The target was a MarR-family DNA-binding transcriptional regulator.

Target sequence: MLDLNQTSQQRLVMETFFFGYQAFTAKADDMLARRGLSRVHQRILFFIAREPGLSNKALLEVLNVSKQALNIPLRQLLEMQLVAMETDAADKRKRRLSLTRGGAALEQTLRREQMRLVQAALASAGADAAEGWLAFNQALAGRQESETESQDSSSPSVDS

Starting minibinder: SSDLTEDEAIDRVVDQVRDAEEDEFLAENGGNREALDNQLELARVIARIYVRQELPPLDEDFADEAQDWVEDFFD

This is the structural model for those sequences.
Amino acid sequence: MLDLNQTSQQRLVMETFFFGYQAFTAKADDMLARRGLSRVHQRILFFIAREPGLSNKALLEVLNVSKQALNIPLRQLLEMQLVAMETDAADKRKRRLSLTRGGAALEQTLRREQMRLVQAALASAGADAAEGWLAFNQALAGRQESETESQDSSSPSVDS
Amino acid sequence: SSDLTEDEAIDRVVDQVRDAEEDEFLAENGGNREALDNQLELARVIARIYVRQELPPLDEDFADEAQDWVEDFFD
């Protein structure tokens, strides 16, 4: 039983977030690094995969980063032909971002590797841990929830 | 009329974007020239995509339309 009035338990919560995330990203970081890519590239690939046709503005909003932080990695993904840009059929001034076949394959490979680790960890932690982890993280994310009134063409970016 | 090569066309578009946006960008971003350069490098990639996808005649009229296309990406 966690007693969050105890400093040692507070630190345990902090440490488990830190070390859990470090483990979660370790293999994907290695796979990305071999291609000259980093976590920001994976996040871009992920959100475009979740919402094909995402605009540059929508991408900035969901990543919650500055234009400066996006410009270099997005340029790299376009040059590597992992991301494509197409004119919107309804409005030729709008550009829509999508993954190429190569970009989709990379996104899927990274996501499947991370999900393999998550599945093993949750199974090892016990049956209640899987539901508890989901309920806790959804509650935590919901308190920082961005506007839900905008209608995206896809599901929320984090699915169970 | 004299047609541009693809590279000349892209350079022209990027130069037009720079001329139109540089002063405002620097004013809004604390004079950060590195950030401006990075945005113009992305603008170059976007311009290349426009030229290769839309296949415009590479004359004077294309550059203004291409400039608008590139600038709208950053809106």

Everything said here about structures and binding comes from computational predictions, not measurements.

## Variant 1: N38F

N38, on binder helix 2, rested against the target's I72 and was replaced with phenylalanine. In the model, binding fell sharply relative to the starting design. The variant could not be placed reliably on the target, perhaps because the ring was too bulky for this spot.

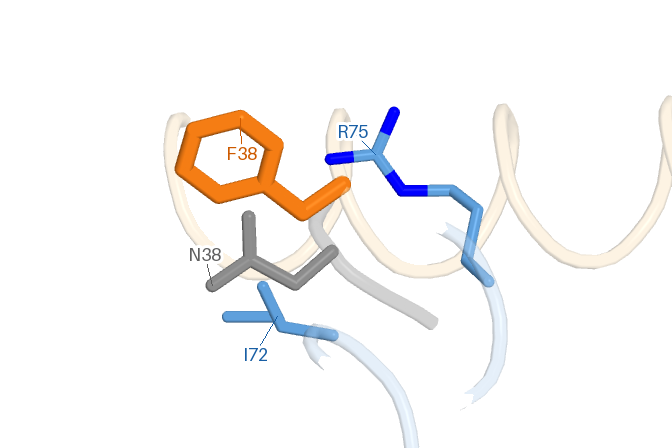
N38F near target I72 and R75, with the old side chain gray, the new one orange and target residues blue. Dashes in these pictures mark polar contacts in a single prediction; only those that persist from model to model count as bonds in the text.

## Variant 2: L42F

One helical turn along, the binder's L42 lay against target N71 and R75. With phenylalanine there, the predicted interface was far worse than the starting one. No dependable pose emerged, so I can only infer that a larger, flat ring fitted poorly in leucine's space.

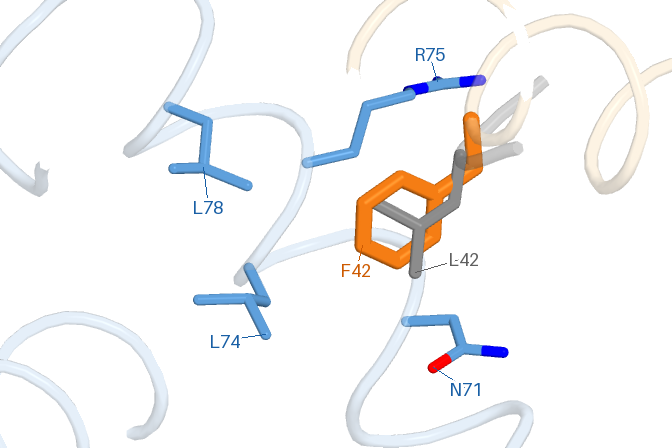
L42F beside target N71, L74, R75 and L78.

## Variant 3: N38L/F73L

Leucine replaced both N38, which touched target I72, and F73 on binder helix 3. F73 contacted target N56, L74, M85 and R95, and its backbone hydrogen-bonded to N56. This variant was predicted to bind much more loosely than the start. It had no convincing docked arrangement. Lost polarity at 38 or lost aromatic surface at 73 could each be responsible.

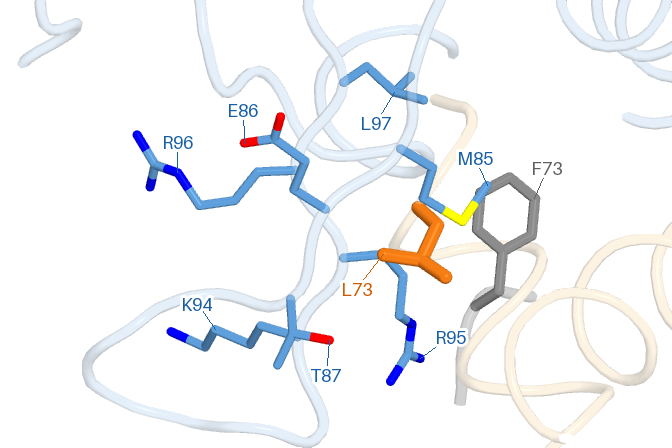
F73L overlaid on the earlier pose, near target residues including M85, R95 and L97.

## Variant 4: Q53L

Q53, on binder helix 2, hydrogen-bonded to the backbone of target M85, a strand residue. Swapping it for leucine reduced predicted binding. The pose became uncertain, but leucine's side chain cannot hydrogen-bond, so the substitution probably removed a useful polar anchor.

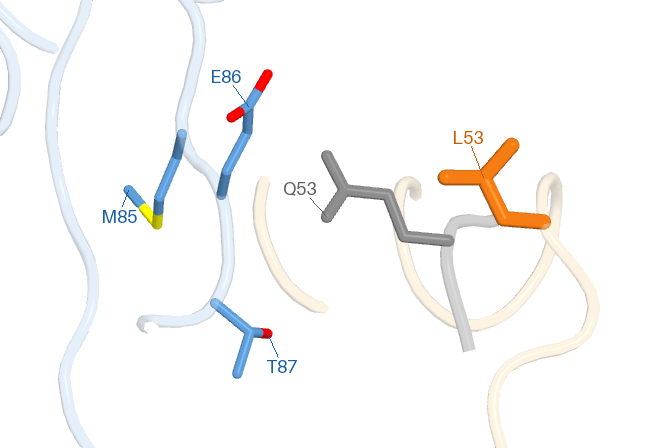
Q53L overlaid on the earlier pose, with target M85, E86 and T87.

## Variant 5: F73I

Here the binder's F73, nestled among target N56, L74, M85 and R95, was changed on its own to isoleucine. Modelled binding went down, and the starting sequence remained the working design. There was no trustworthy pose to inspect. Isoleucine is also hydrophobic, which suggests that the ring's size and shape mattered.

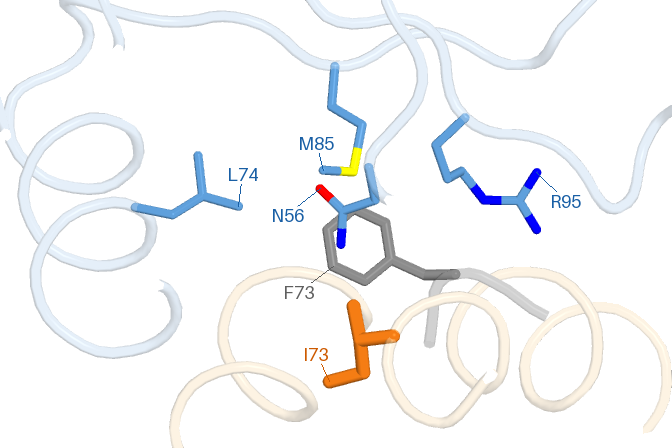
F73I among target N56, L74, M85 and R95.

## Variant 6: N38D

The binder's N38, next to target I72, became aspartate, similar in size but negatively charged. The computed interface improved, and this became the working design. D38 kept the I72 contact and both touched and hydrogen-bonded to target Q68, while binder Q39 gained a hydrogen bond to target N71. A compact hydrogen-bond acceptor apparently suited this partly polar patch better than phenylalanine had.

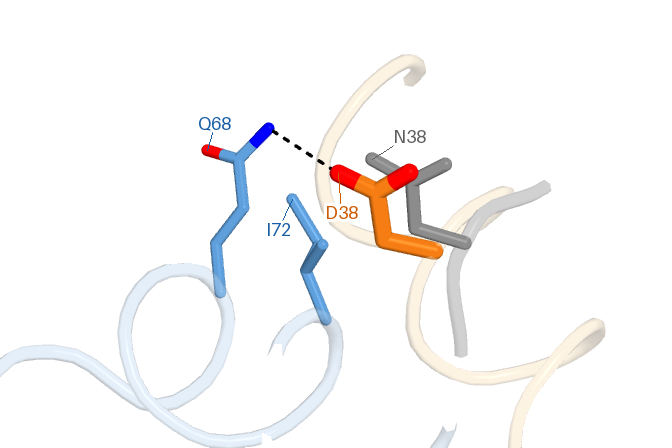
N38D with target Q68 and I72.

## Variant 7: D72M

D72, on binder helix 3, lay against target R93 and formed a salt bridge with it. With methionine there, the binder was predicted to hold more loosely than the working design. M72 still touched R93, but nonpolar contact probably could not make up for the lost charge pairing.

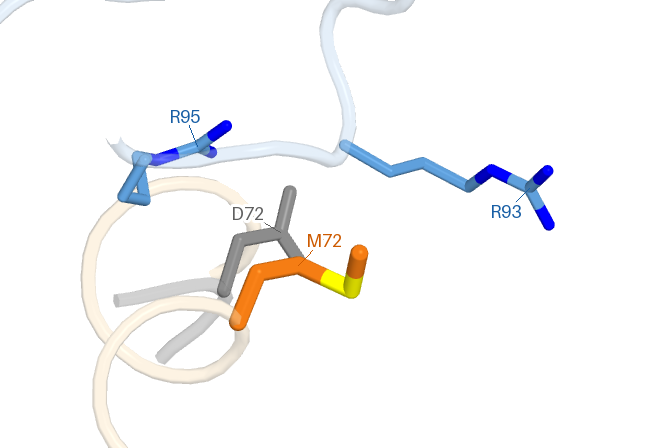
D72M with target R93 and R95.

## Variant 8: L42E

Glutamate replaced the binder's L42 beside target N71 and R75. That cut predicted binding drastically. Although an acid might in principle pair with R75, no reliable complex formed in the model. Taken with L42F, this suggests the site needed both leucine's nonpolar character and its shape.

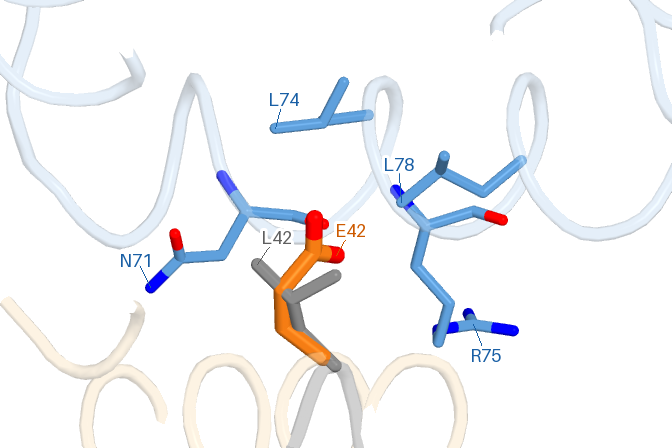
L42E overlaid on the earlier pose, with target N71, L74, R75 and L78.

## Variant 9: F25Y/E28P

Both substitutions were on binder helix 1, where neither F25 nor E28 had a consistent target contact. Computed binding dropped far below that of the working design. The new residues made no consistent contact either, and binder Q39 lost its hydrogen bond to target N71. Proline may have disrupted the helix, though the tyrosine's effect was not tested separately.

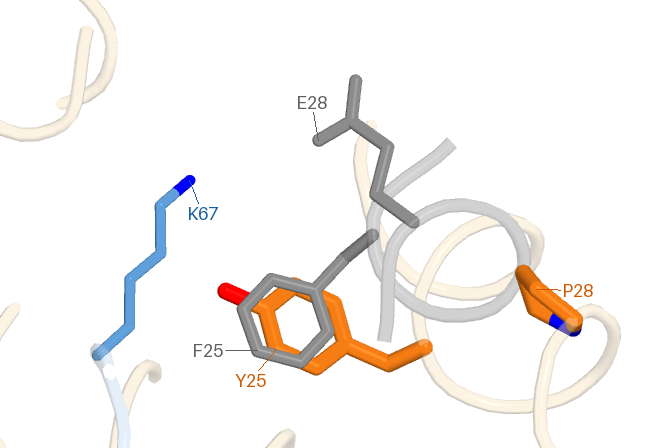
F25Y/E28P, with target K67.

## Variant 10: D72S

The binder's D72, the salt-bridge partner of target R93, was shortened to serine. The predicted interface was about as good as before, and the working design kept aspartate. S72 hydrogen-bonded to target R95 instead, so one polar interaction plausibly compensated for another.

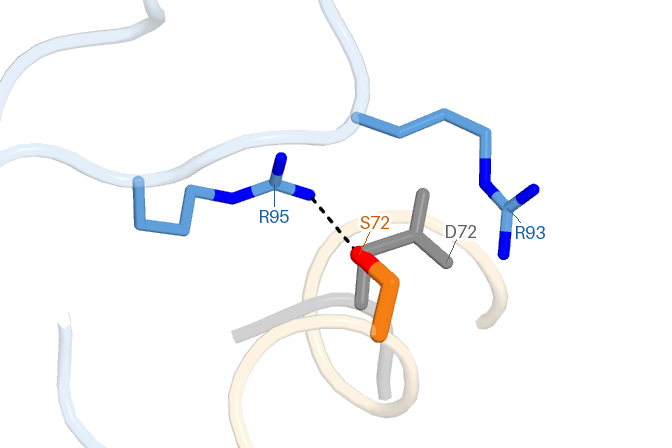
D72S with target R93 and R95.

## Variant 11: D72Y

Tyrosine was next to replace D72 opposite target R93. The model pointed to looser binding than with the working design. Y72 leaned on target K94, and the salt bridge was gone. As with methionine, a large side chain offering only packing seemed a poor trade beside this basic loop.

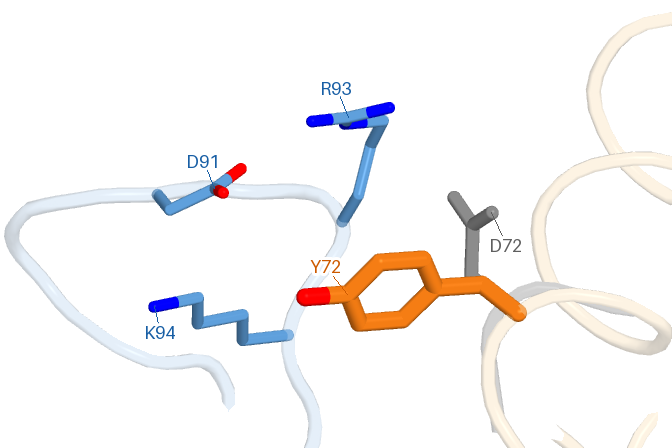
D72Y with target D91, R93 and K94.

## Variant 12: Q39F/E41D

On binder helix 2, Q39 hydrogen-bonded to target N71, and E41 only grazed target R75. Changing them to phenylalanine and aspartate boosted predicted binding, and both were carried forward.

F39 and D41 just brushed those same partners. Elsewhere, binder W69 gained a hydrogen bond to target T87, and the backbone of binder F73 regained one to target N56, while binder A35 and D38 lost contact with target Q68. The binder may have settled differently, favoring helix 3, but neither substitution can be credited alone.

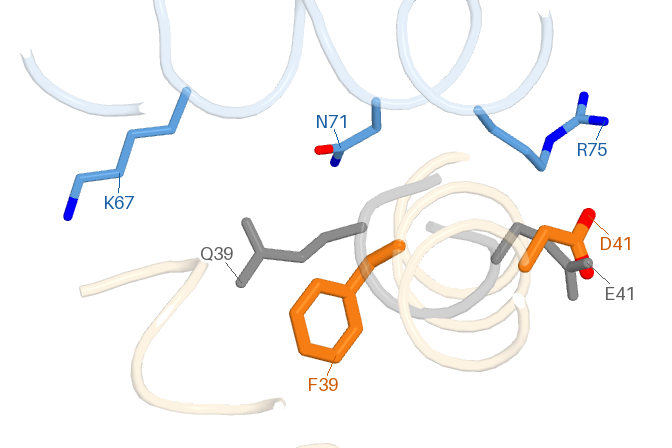
Q39F/E41D with target K67, N71 and R75.

## Variant 13: F25L/F39M

Two binder phenylalanines were replaced together: F25, which now skimmed target Q68, and F39, which skimmed target N71. Modelled binding declined relative to the working design. L25 and M39 kept the same faint contacts, which leaves the decline unexplained.

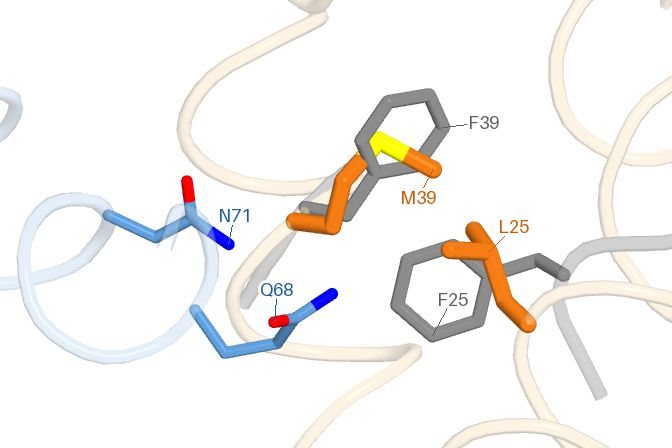
F25L/F39M with target Q68 and N71.

## Variant 14: W69F

W69, on binder helix 3, sat against target M85, T87 and R95, hydrogen-bonding to T87 through its side chain and to R95 through its backbone. Phenylalanine gave a better predicted interface and joined the working design. F69 kept all of this except the hydrogen bond to T87. That bond was apparently dispensable, and the smaller ring may have fitted more comfortably.

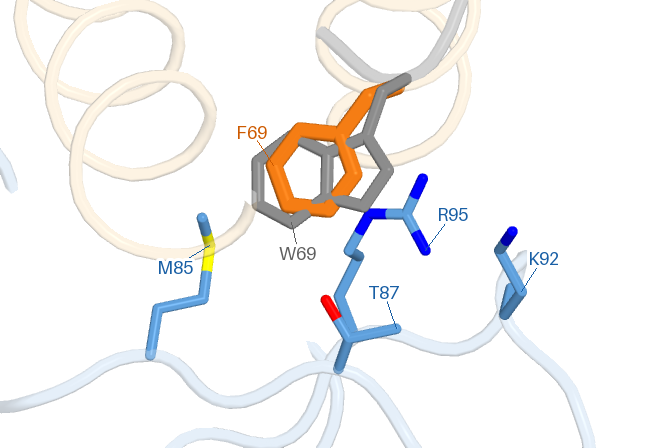
W69F with target M85, T87, K92 and R95.

## Variant 15: F69V

The newly placed F69, against target M85, T87 and R95, was changed to valine. The binder was predicted to be tighter, and V69 was kept.

Valine touched target R93 and R95. Binder Q53 gained a hydrogen bond to R95 and binder E54 a salt bridge with it, while binder F73 traded R95 for target L97. Removing bulk probably let the arginine reach polar partners on helix 2, consistent with the trend from tryptophan through phenylalanine to valine.

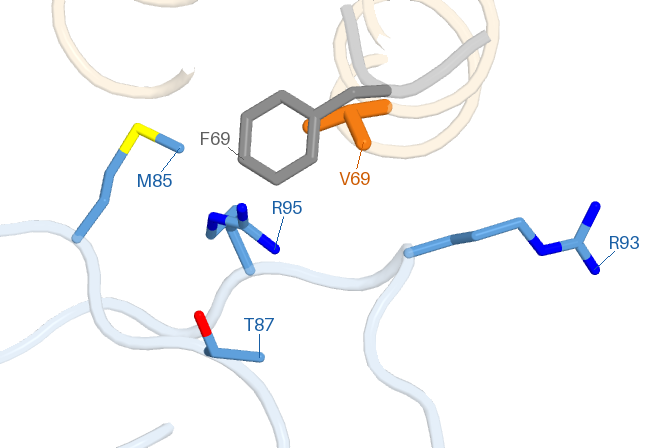
F69V with target M85, T87, R93 and R95.

## Variant 16: I46V

I46, on binder helix 2, pressed against target M85. Trimming it by one carbon to valine weakened predicted binding, so isoleucine stayed. V46 still reached M85, but binder F73 lost its contact with target L97. The extra carbon may have helped hold this hydrophobic cluster together.

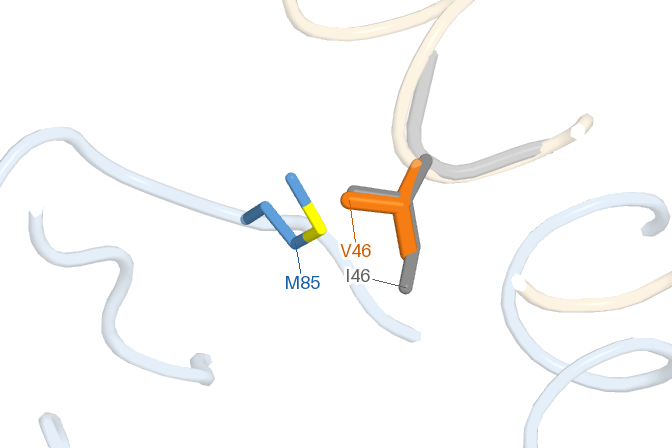
I46V with target M85.

## The resulting design and what the target wants

The best design carried N38D/Q39F/E41D/W69V and was predicted to bind far better than the start, with a confidently modelled interface.

Final sequence: SSDLTEDEAIDRVVDQVRDAEEDEFLAENGGNREALDDFLDLARVIARIYVRQELPPLDEDFADEAQDVVEDFFD

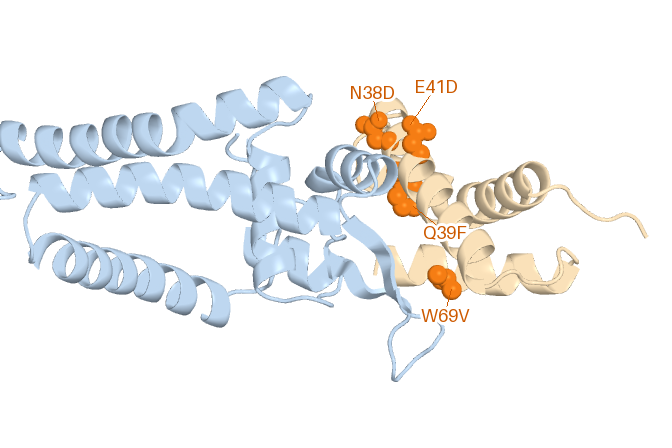
The final complex, with the target pale blue, the binder pale orange and side chains that differ from the start as orange spheres.

The predictions favored a hydrophobic stripe along binder helix 2: L42 against target N71 and R75, V45 against target R75, L78 and E79, and I46 and I49 against target M85. From helix 3, F73 added contacts with target N56, L74, M85 and L97. Leucine at 42, isoleucine at 46 and phenylalanine at 73 beat the alternatives tried, while V45 and I49 were never varied.

Around that core, the model preferred polar or acidic binder residues: aspartate at 38, glutamine at 53 for the target's M85 backbone and R95, and aspartate or serine at 72. In the final complex, binder D72 paired with target K94, and binder E54 with target R95. A small hydrophobic residue did best at 69, probably by leaving room for that arginine. F39 and D41 were favored as a pair.

The predictions argued against aromatic bulk at binder positions 38 and 42, an acid at 42, leucine at 53, large uncharged residues at 72, and smaller side chains at 46 or 73. Proline in helix 1 also looked risky, though it was only tried alongside another substitution.